Q: The target is the YkgJ family cysteine cluster protein from Desulfatirhabdium butyrativorans.

Target sequence: MNPAMSSFFSNGLRFECTRCGACCTGEPGVIRATDAEIAAIAAYLEMPLEDVRSRYVRMDADGPGIGEREDGACVFWTERGCAVYTVRPLQCRLYPFWFRLLRNPDAWEAESKRCPGIGRGRLWSEEEVLERVWLSILPTPDS

Starting minibinder: SSFKDPKSPTGLPPPPYRIMMIMLEAVREGKAEEMLEILEEMFEESDDPEFRDFLKLLIILLKLYIKKKKEAEEAQ

Modelled complex:
Amino acid sequence: MNPAMSSFFSNGLRFECTRCGACCTGEPGVIRATDAEIAAIAAYLEMPLEDVRSRYVRMDADGPGIGEREDGACVFWTERGCAVYTVRPLQCRLYPFWFRLLRNPDAWEAESKRCPGIGRGRLWSEEEVLERVWLSILPTPDS
Amino acid sequence: SSFKDPKSPTGLPPPPYRIMMIMLEAVREGKAEEMLEILEEMFEESDDPEFRDFLKLLIILLKLYIKKKKEAEEAQ
Repeated sequence: MNPAMSSFFSNGLRFECTRCGACCTGEPGVIRATDAEIAAIAAYLEMPLEDVRSRYVRMDADGPGIGEREDGACVFWTERGCAVYTVRPLQCRLYPFWFRLLRNPDAWEAESKRCPGIGRGRLWSEEEVLERVWLSILPTPDS
Repeated sequence: SSFKDPKSPTGLPPPPYRIMMIMLEAVREGKAEEMLEILEEMFEESDDPEFRDFLKLLIILLKLYIKKKKEAEEAQ
């Protein structure tokens, strides 16, 4: 009664971040960040929190998010990569192990064409992947 | 939330995503096993491949949650 219930990633998935920017660029979208994550970014950049909020954070009905340039790229994405990589929000840390990308193999395959790190690096076990997918669906604690 | 948002970790279609939120509520209320039975029944009844894939991942996640919860209780 269970053979149809195994994941397509039962043997795990390889991933390493090559700093390519696929998760940070492309079509417009929202990178969610908690107040604590925004404060960590401000501390990292050595900027007053209110300056970071006014310049780099946008607020909508679902809460705070990291701003975007006109082309849809995250405001922190630069020619040298993400300017705040070390303190990036959880959403960015969980990439590519998001529910949206793992709900079927077609979504995963499409993302693998955008992100060269998919299929490289260490092997993430099925359980490690699922733990991250679980985190990706939880509500943010600061909402 | 936008089903098509390329940066959204959930990427949920508008109608089906409600069941994910219902599942999370059931988990908070200690009703994970009851919710699992509901999701499995919905999976068996659906013939929409995209909705079945969506439900399948939810079922797998919820089974892991239940397993981890039982392991934590036994470790006490």

A: All structures and effects on binding here are computed predictions, not measurements.

Q: Does changing binder Ile60 to Leu sacrifice predicted binding strength?

A: No, predicted strength improves, and this becomes the working design. Either side chain, on the binder's third helix, rests against target Ser7 and Leu130, while binder Leu64 now also reaches target Glu131. Leucine branches farther from the backbone and may suit the helix better, though the contacts barely explain the gain.

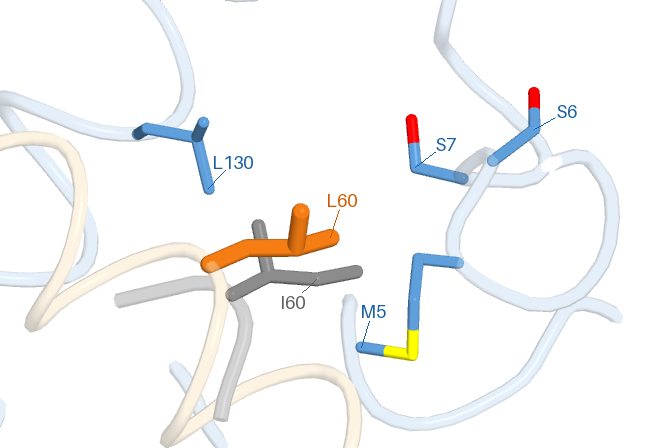
Ile60 to Leu near target Ser7 and Leu130, with the old side chain gray, the new one orange and target residues blue. In every panel, a dashed line is a polar contact in that particular model; only those that persist from model to model count as bonds in the text.

Q: Is the binder predicted to bind better or worse after Asp5 to Tyr, Leu57 to Phe and Leu58 to Phe?

A: Much worse, by prediction. In the binder's N-terminal loop, Tyr5 loses aspartate's hydrogen bond to the target's Val30 backbone. On the third helix, Phe57 adds target Phe9 and Val133 to its neighbors, and Phe58 stays against target Phe99. The pose shifts, perhaps to accommodate the rings, but no single replacement can be blamed.

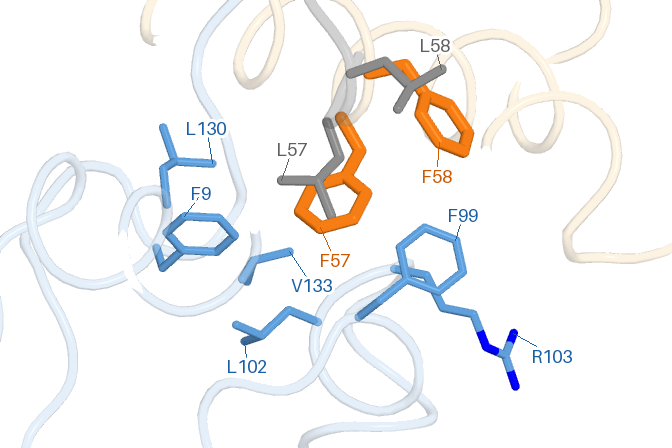
Leu57 to Phe and Leu58 to Phe, with target Phe9, Phe99 and Val133.

Q: Would you expect Lys7 to Leu, Met20 to Gly and Phe54 to Trp to loosen the binder's hold?

A: Yes, the modelled hold loosens. Leu7 finds target Phe99 but gives up lysine's salt bridge to target Glu68. Gly20, on the first helix, has no side chain to cover target Phe99 and Ile137 as methionine does. Trp54 keeps Phe99 but loses target Arg103, and the binder settles differently.

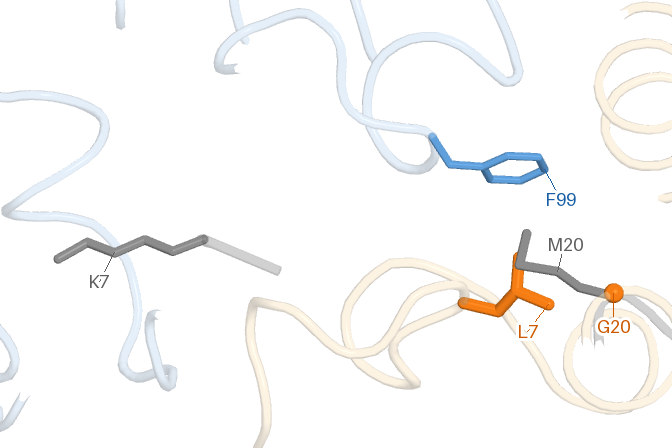
Lys7 to Leu and Met20 to Gly near target Phe99, with the old binder laid onto the new pose.

Q: Is the Leu61 to Phe variant expected to bind less well than the working design?

A: Yes, far weaker binding is predicted. Binder Leu61 nestles among target Phe99, Leu130, Val133 and Trp134, whereas phenylalanine retains only Trp134. The rigid ring is hydrophobic too, but probably too bulky for this recess.

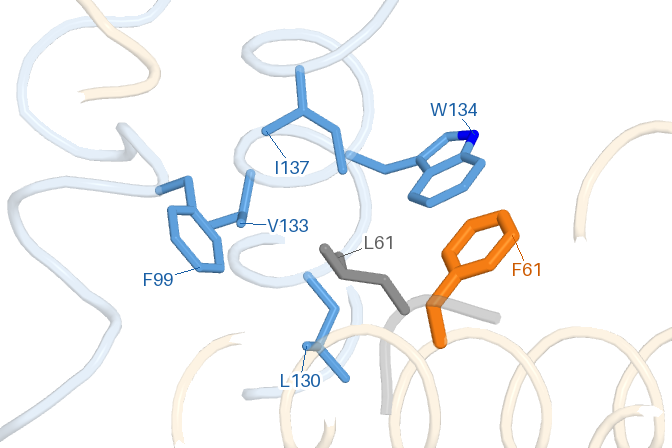
Leu61 to Phe, with target Phe99, Leu130, Val133 and Trp134.

Q: Is computed strength sacrificed by Pro13 to Phe, Leu24 to Phe and Leu57 to Val?

A: Yes, predicted strength falls sharply. Binder position 13 makes no lasting contact either way, and Phe24 extends to target Leu138 and Pro139. The shorter Val57 keeps target Phe99 but misses Leu102 and Arg103, while binder Leu61 slips off Phe99. Poorer packing there is a plausible cause, though not an isolated one.

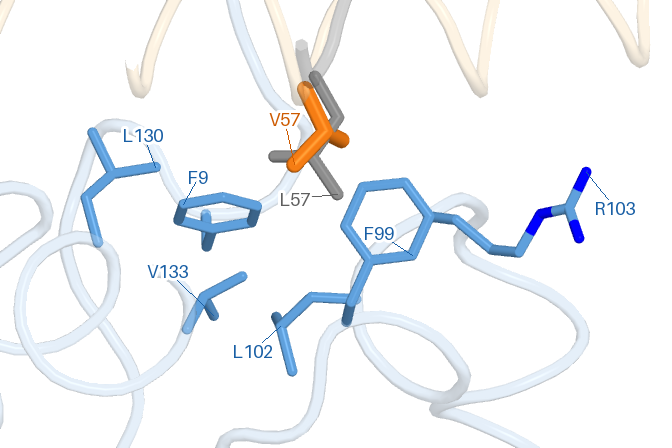
Leu57 to Val, with target Phe99, Leu102 and Arg103.

Q: Is modelled binding better or worse after Tyr65 to Leu?

A: Worse, the prediction suggests. Both residues lie against target Trp134 from the third helix. The contacts don't explain the drop, but a flat aromatic ring may cover tryptophan better than leucine can.

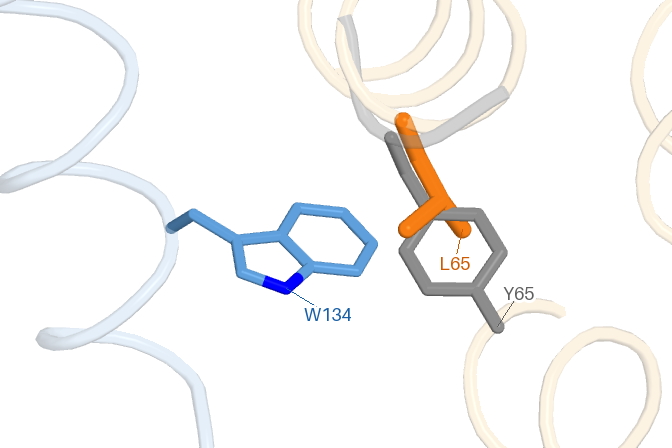
Tyr65 to Leu beside target Trp134.

Q: Would you expect Leu64 to Met to loosen the hold?

A: No, the predicted hold is about the same, so leucine stays. Methionine keeps target Leu130 and Glu131 and trades Glu127 for Trp134. A flexible hydrophobic chain seems an even exchange at this part of the third helix.

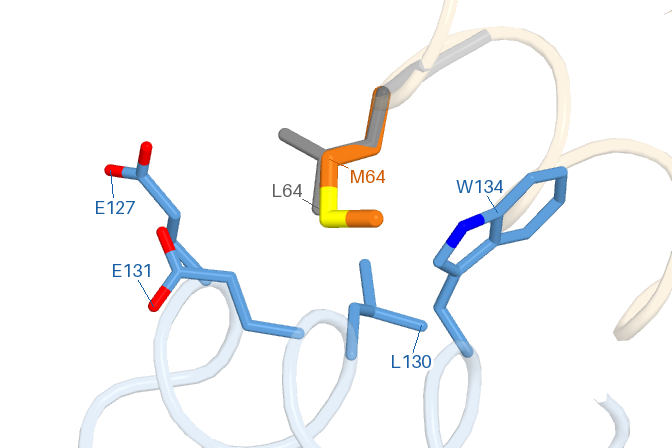
Leu64 to Met, with target Glu127, Leu130, Glu131 and Trp134.

Q: Is weaker binding predicted for the variant with Arg28 to Val, Leu60 to Arg and Leu61 to Phe?

A: Yes, much weaker binding is expected, and the binder cannot be placed reliably, so its new contacts are unknown. Binder Arg28 only grazes target Pro139, but both leucines normally meet target Leu130. Phe61 already fares badly alone, and a charge beside that hydrophobic patch could add to the cost.

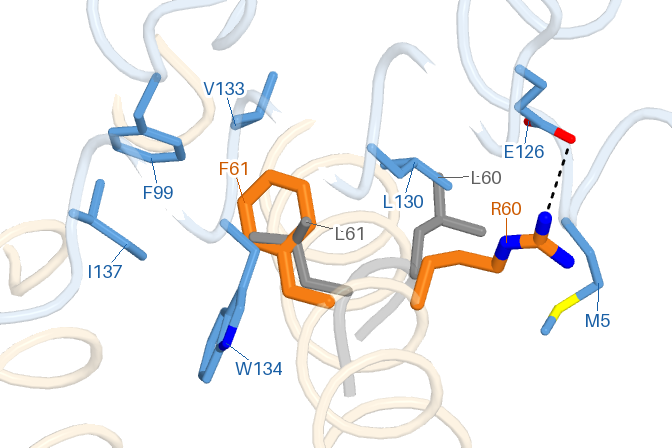
Leu61 to Phe and Leu60 to Arg, with target Phe99, Leu130 and Trp134.

Q: Do Asp5 to Gln, Pro9 to Ile and Lys56 to Leu cost computed binding strength?

A: No, predicted strength is roughly preserved, and the working design stands. Gln5 bonds to target Val30 backbone to backbone. Ile9 loses proline's packing and its backbone bonds to target Phe99 and Arg100. Leu56 keeps target Met5 but cannot donate lysine's hydrogen bonds. The pose shifts, and new contacts from binder Lys4 to target Gly29 and Ile31 may compensate.

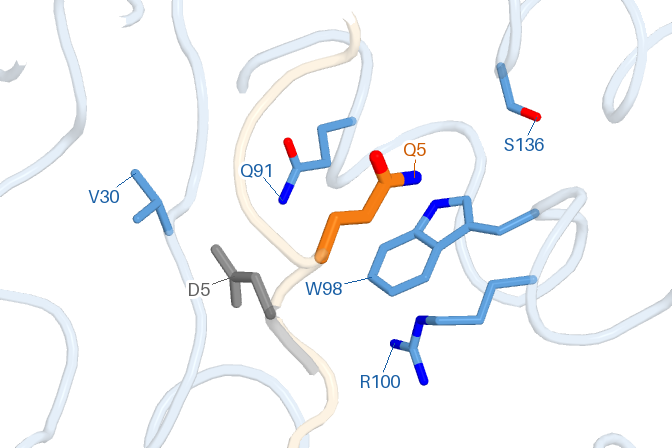
Asp5 to Gln near target Val30 and Gln91, with the old binder laid onto the new pose.

Q: Would the binder do better or worse with Leu61 to Trp?

A: Far worse, as modelled. Like phenylalanine, tryptophan touches only target Trp134, abandoning Phe99, Leu130 and Val133. The binder moves, and its loop loses hydrogen bonds to target Val30 and Arg100, suggesting that crowding here disturbs distant contacts too.

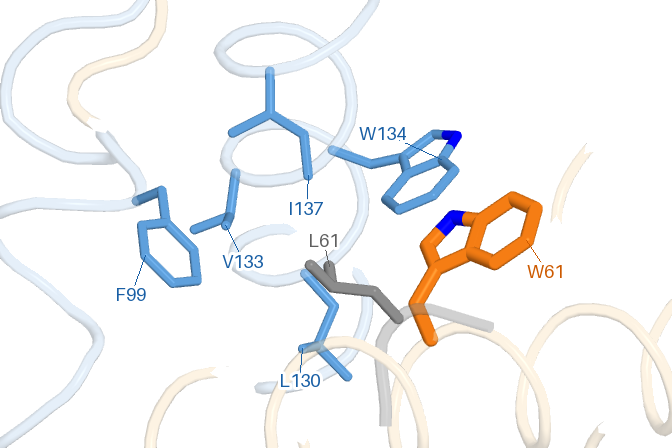
Leu61 to Trp, with target Phe99, Leu130, Val133 and Trp134.

Q: Would you expect a looser hold from Asp5 to Asn, Lys56 to His and Leu60 to Phe?

A: Yes, the computed hold is much looser. Asn5 preserves the bond to target Val30. His56 still bonds to the target's Ala4 backbone, but loses the bond to Ser6 and the packing on Met5. Phe60 spreads onto Met5 and Ser6 while binder Ile59 loses Met5, so the ring may crowd the target's N-terminus, though its share is uncertain.

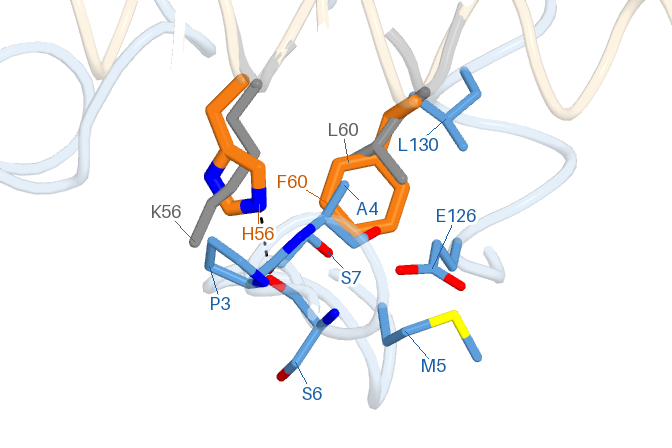
Leu60 to Phe and Lys56 to His, with target Ala4, Met5, Ser6 and Leu130.

Q: Is the variant with Ser8 to Met, Phe43 to Glu and Ile59 to Leu expected to bind less well?

A: Yes, weaker binding is predicted. The pose shifts, and Met8 lacks serine's backbone bond to target Arg100. Glu43, on the second helix, and Leu59, on the third, both let go of target Met5, which likely prefers the original hydrophobic cover.

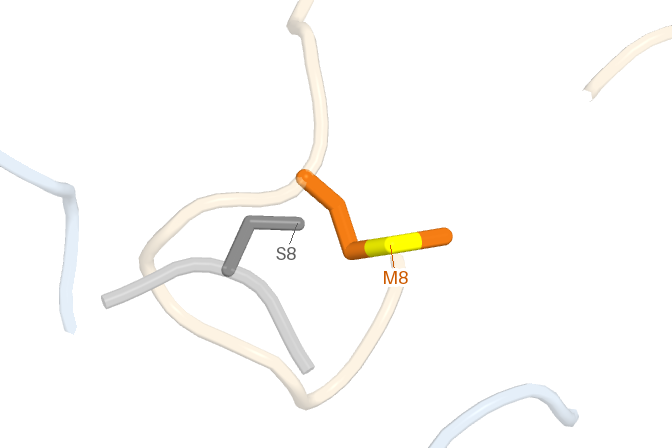
Ser8 to Met, with no target residue close enough to be drawn.

Q: Do Pro6 to Lys, Thr10 to Ile and Phe54 to Thr sacrifice modelled strength?

A: No, predicted strength rises, and all three enter the working design. Lys6 keeps the backbone bond to target Arg100, swaps packing on target Glu27 for Pro28, and adds a backbone bond to Pro28, plausibly through the amide hydrogen proline lacks. Ile10 offers target Ile137 a greasier partner. Thr54 retains target Phe99 but not Arg103. The credit belongs to the set.

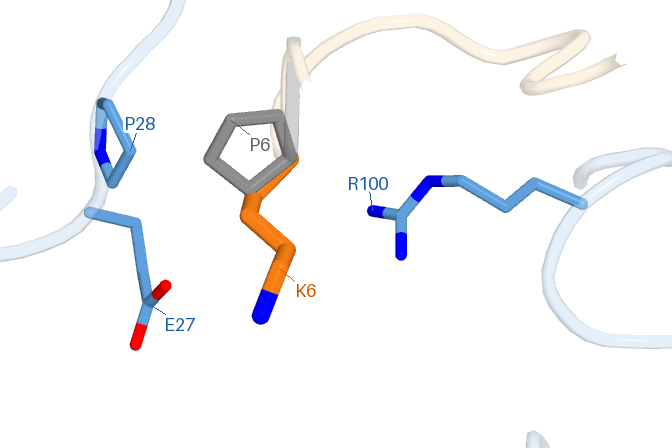
Pro6 to Lys, with target Glu27, Pro28 and Arg100.

Q: Better or worse after Leu57 to Thr?

A: Worse, according to the prediction. Threonine still meets target Phe99 and Arg103 but falls short of Leu102. Being smaller and more polar, it probably fills this hydrophobic site less well.

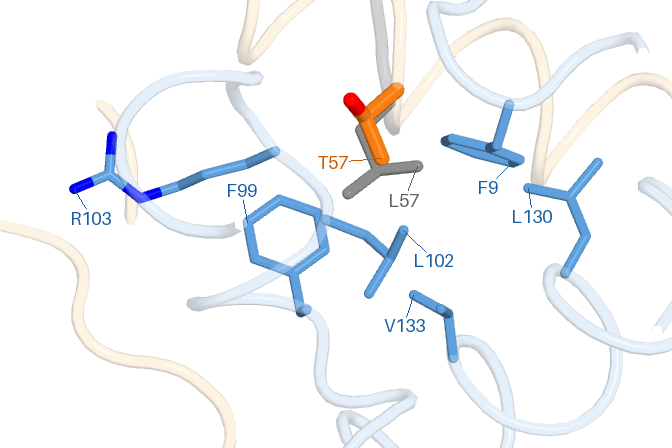
Leu57 to Thr, with target Phe99, Leu102 and Arg103.

Q: Would Leu64 to Tyr loosen the predicted hold?

A: No, the expected hold is essentially unchanged, and leucine is kept. Tyrosine meets the same target residues, Glu127, Leu130 and Glu131, although binder Lys68 loses its salt bridge to Glu131. This position seems to have room for varied side chains.

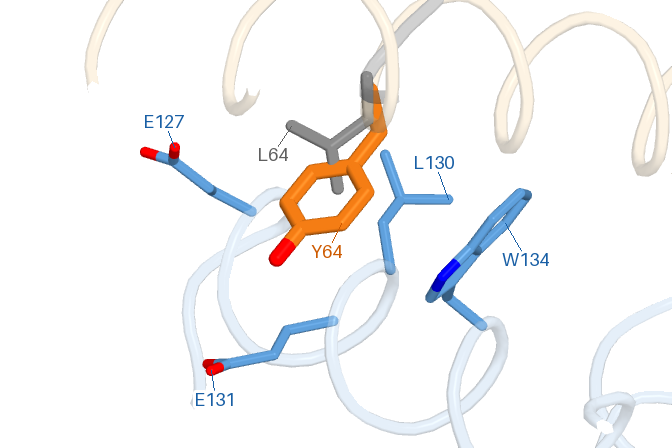
Leu64 to Tyr, with target Glu127, Leu130 and Glu131.

Q: Is poorer binding expected with Lys6 to Trp, Val27 to Asn and Leu61 to Val?

A: Yes, far poorer binding is predicted. Trp6 loses the bonds to target Pro28 and Arg100 in a shifted pose, while binder position 27 merely brushes target Trp134 either way. Val61 keeps target Val133 and Trp134 but misses Phe99 and Leu130. Valine may be too short, though the loop's losses could matter as much.

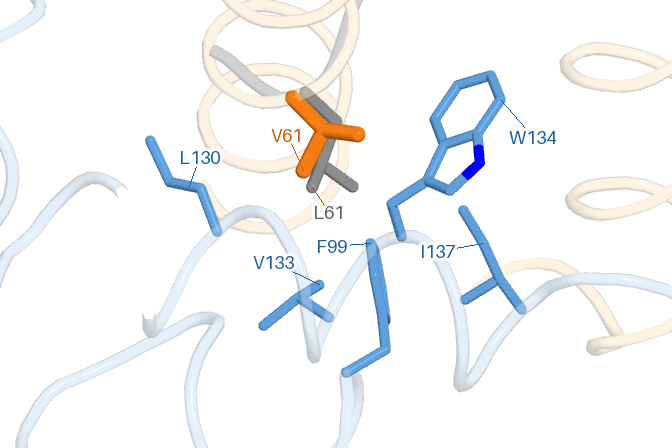
Leu61 to Val, with target Phe99, Leu130, Val133 and Trp134.

Q: Does Asp5 to Pro give up predicted strength?

A: No, computed strength is similar, and aspartate remains. Proline drops the hydrogen bond to target Val30 and only skims Pro28 and Gly29, so that bond appears dispensable.

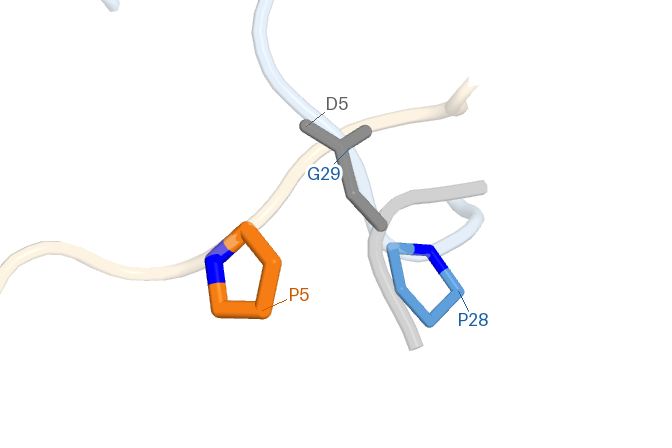
Asp5 to Pro near target Pro28 and Gly29, with the old binder laid onto the new pose.

Q: Is computed binding better or worse after Lys4 to Pro, Leu58 to Met and Lys68 to Arg?

A: Neither, it is predicted to be similar, and none is carried forward. Pro4 loses only a glancing contact with target Pro28, and Met58 still lies on target Phe99. Arg68, late in the third helix, keeps the positive charge and the salt bridges to target Glu127 and Glu131.

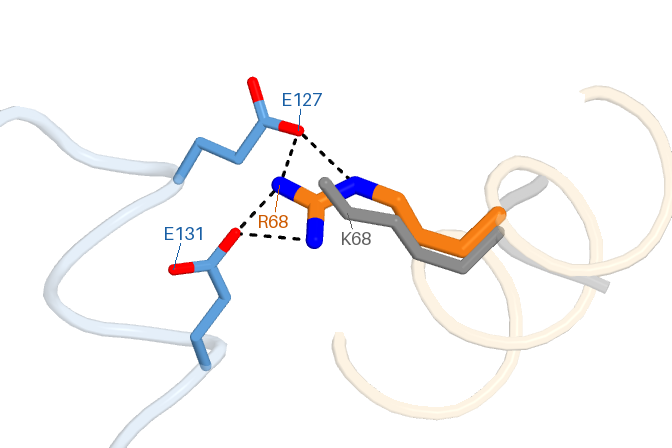
Lys68 to Arg, with target Glu127 and Glu131.

Q: Which design is best overall?

A: The one carrying Pro6 to Lys, Thr10 to Ile, Phe54 to Thr and Ile60 to Leu. It is predicted to bind better than the start, with a confidently modelled interface.

Its sequence: SSFKDKKSPIGLPPPPYRIMMIMLEAVREGKAEEMLEILEEMFEESDDPEFRDTLKLLILLLKLYIKKKKEAEEAQ

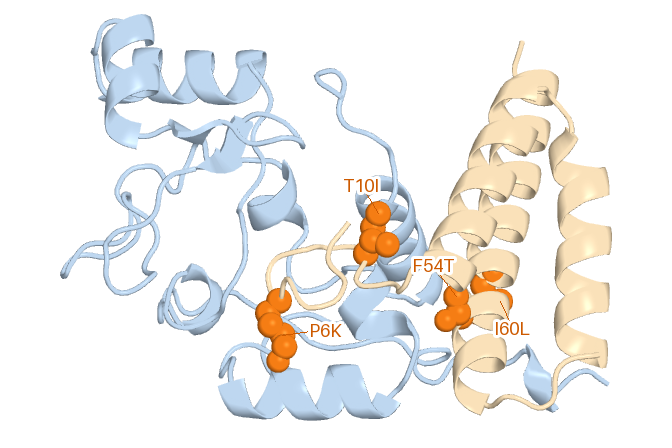
The final complex, with the target pale blue, the binder pale orange and side chains that differ from the start as orange spheres.

Q: What does this target want from a binder?

A: The predictions favor well-fitted hydrophobic side chains over the target surface around Phe99, Leu130 and Trp134: leucines at binder positions 57, 60 and 61, and tyrosine at 65. Binder Met20 and Leu24 extend that cover to target Ile137, while Phe43 and Ile59 shelter target Met5. Position 64 accepts leucine, methionine or tyrosine.

Around this core, the favored design has positive residues at binder positions 7, facing target Glu68, and 67 and 68, facing target Glu127 or Glu131. Its loop makes backbone bonds to target Pro28 and Arg100, with some freedom at position 5.

The predictions argue most clearly against large rings at 61, threonine at 57 and leucine at 65. Valine at 57 or 61, and phenylalanine or arginine at 60, also look unfavorable, though they appear only alongside other replacements.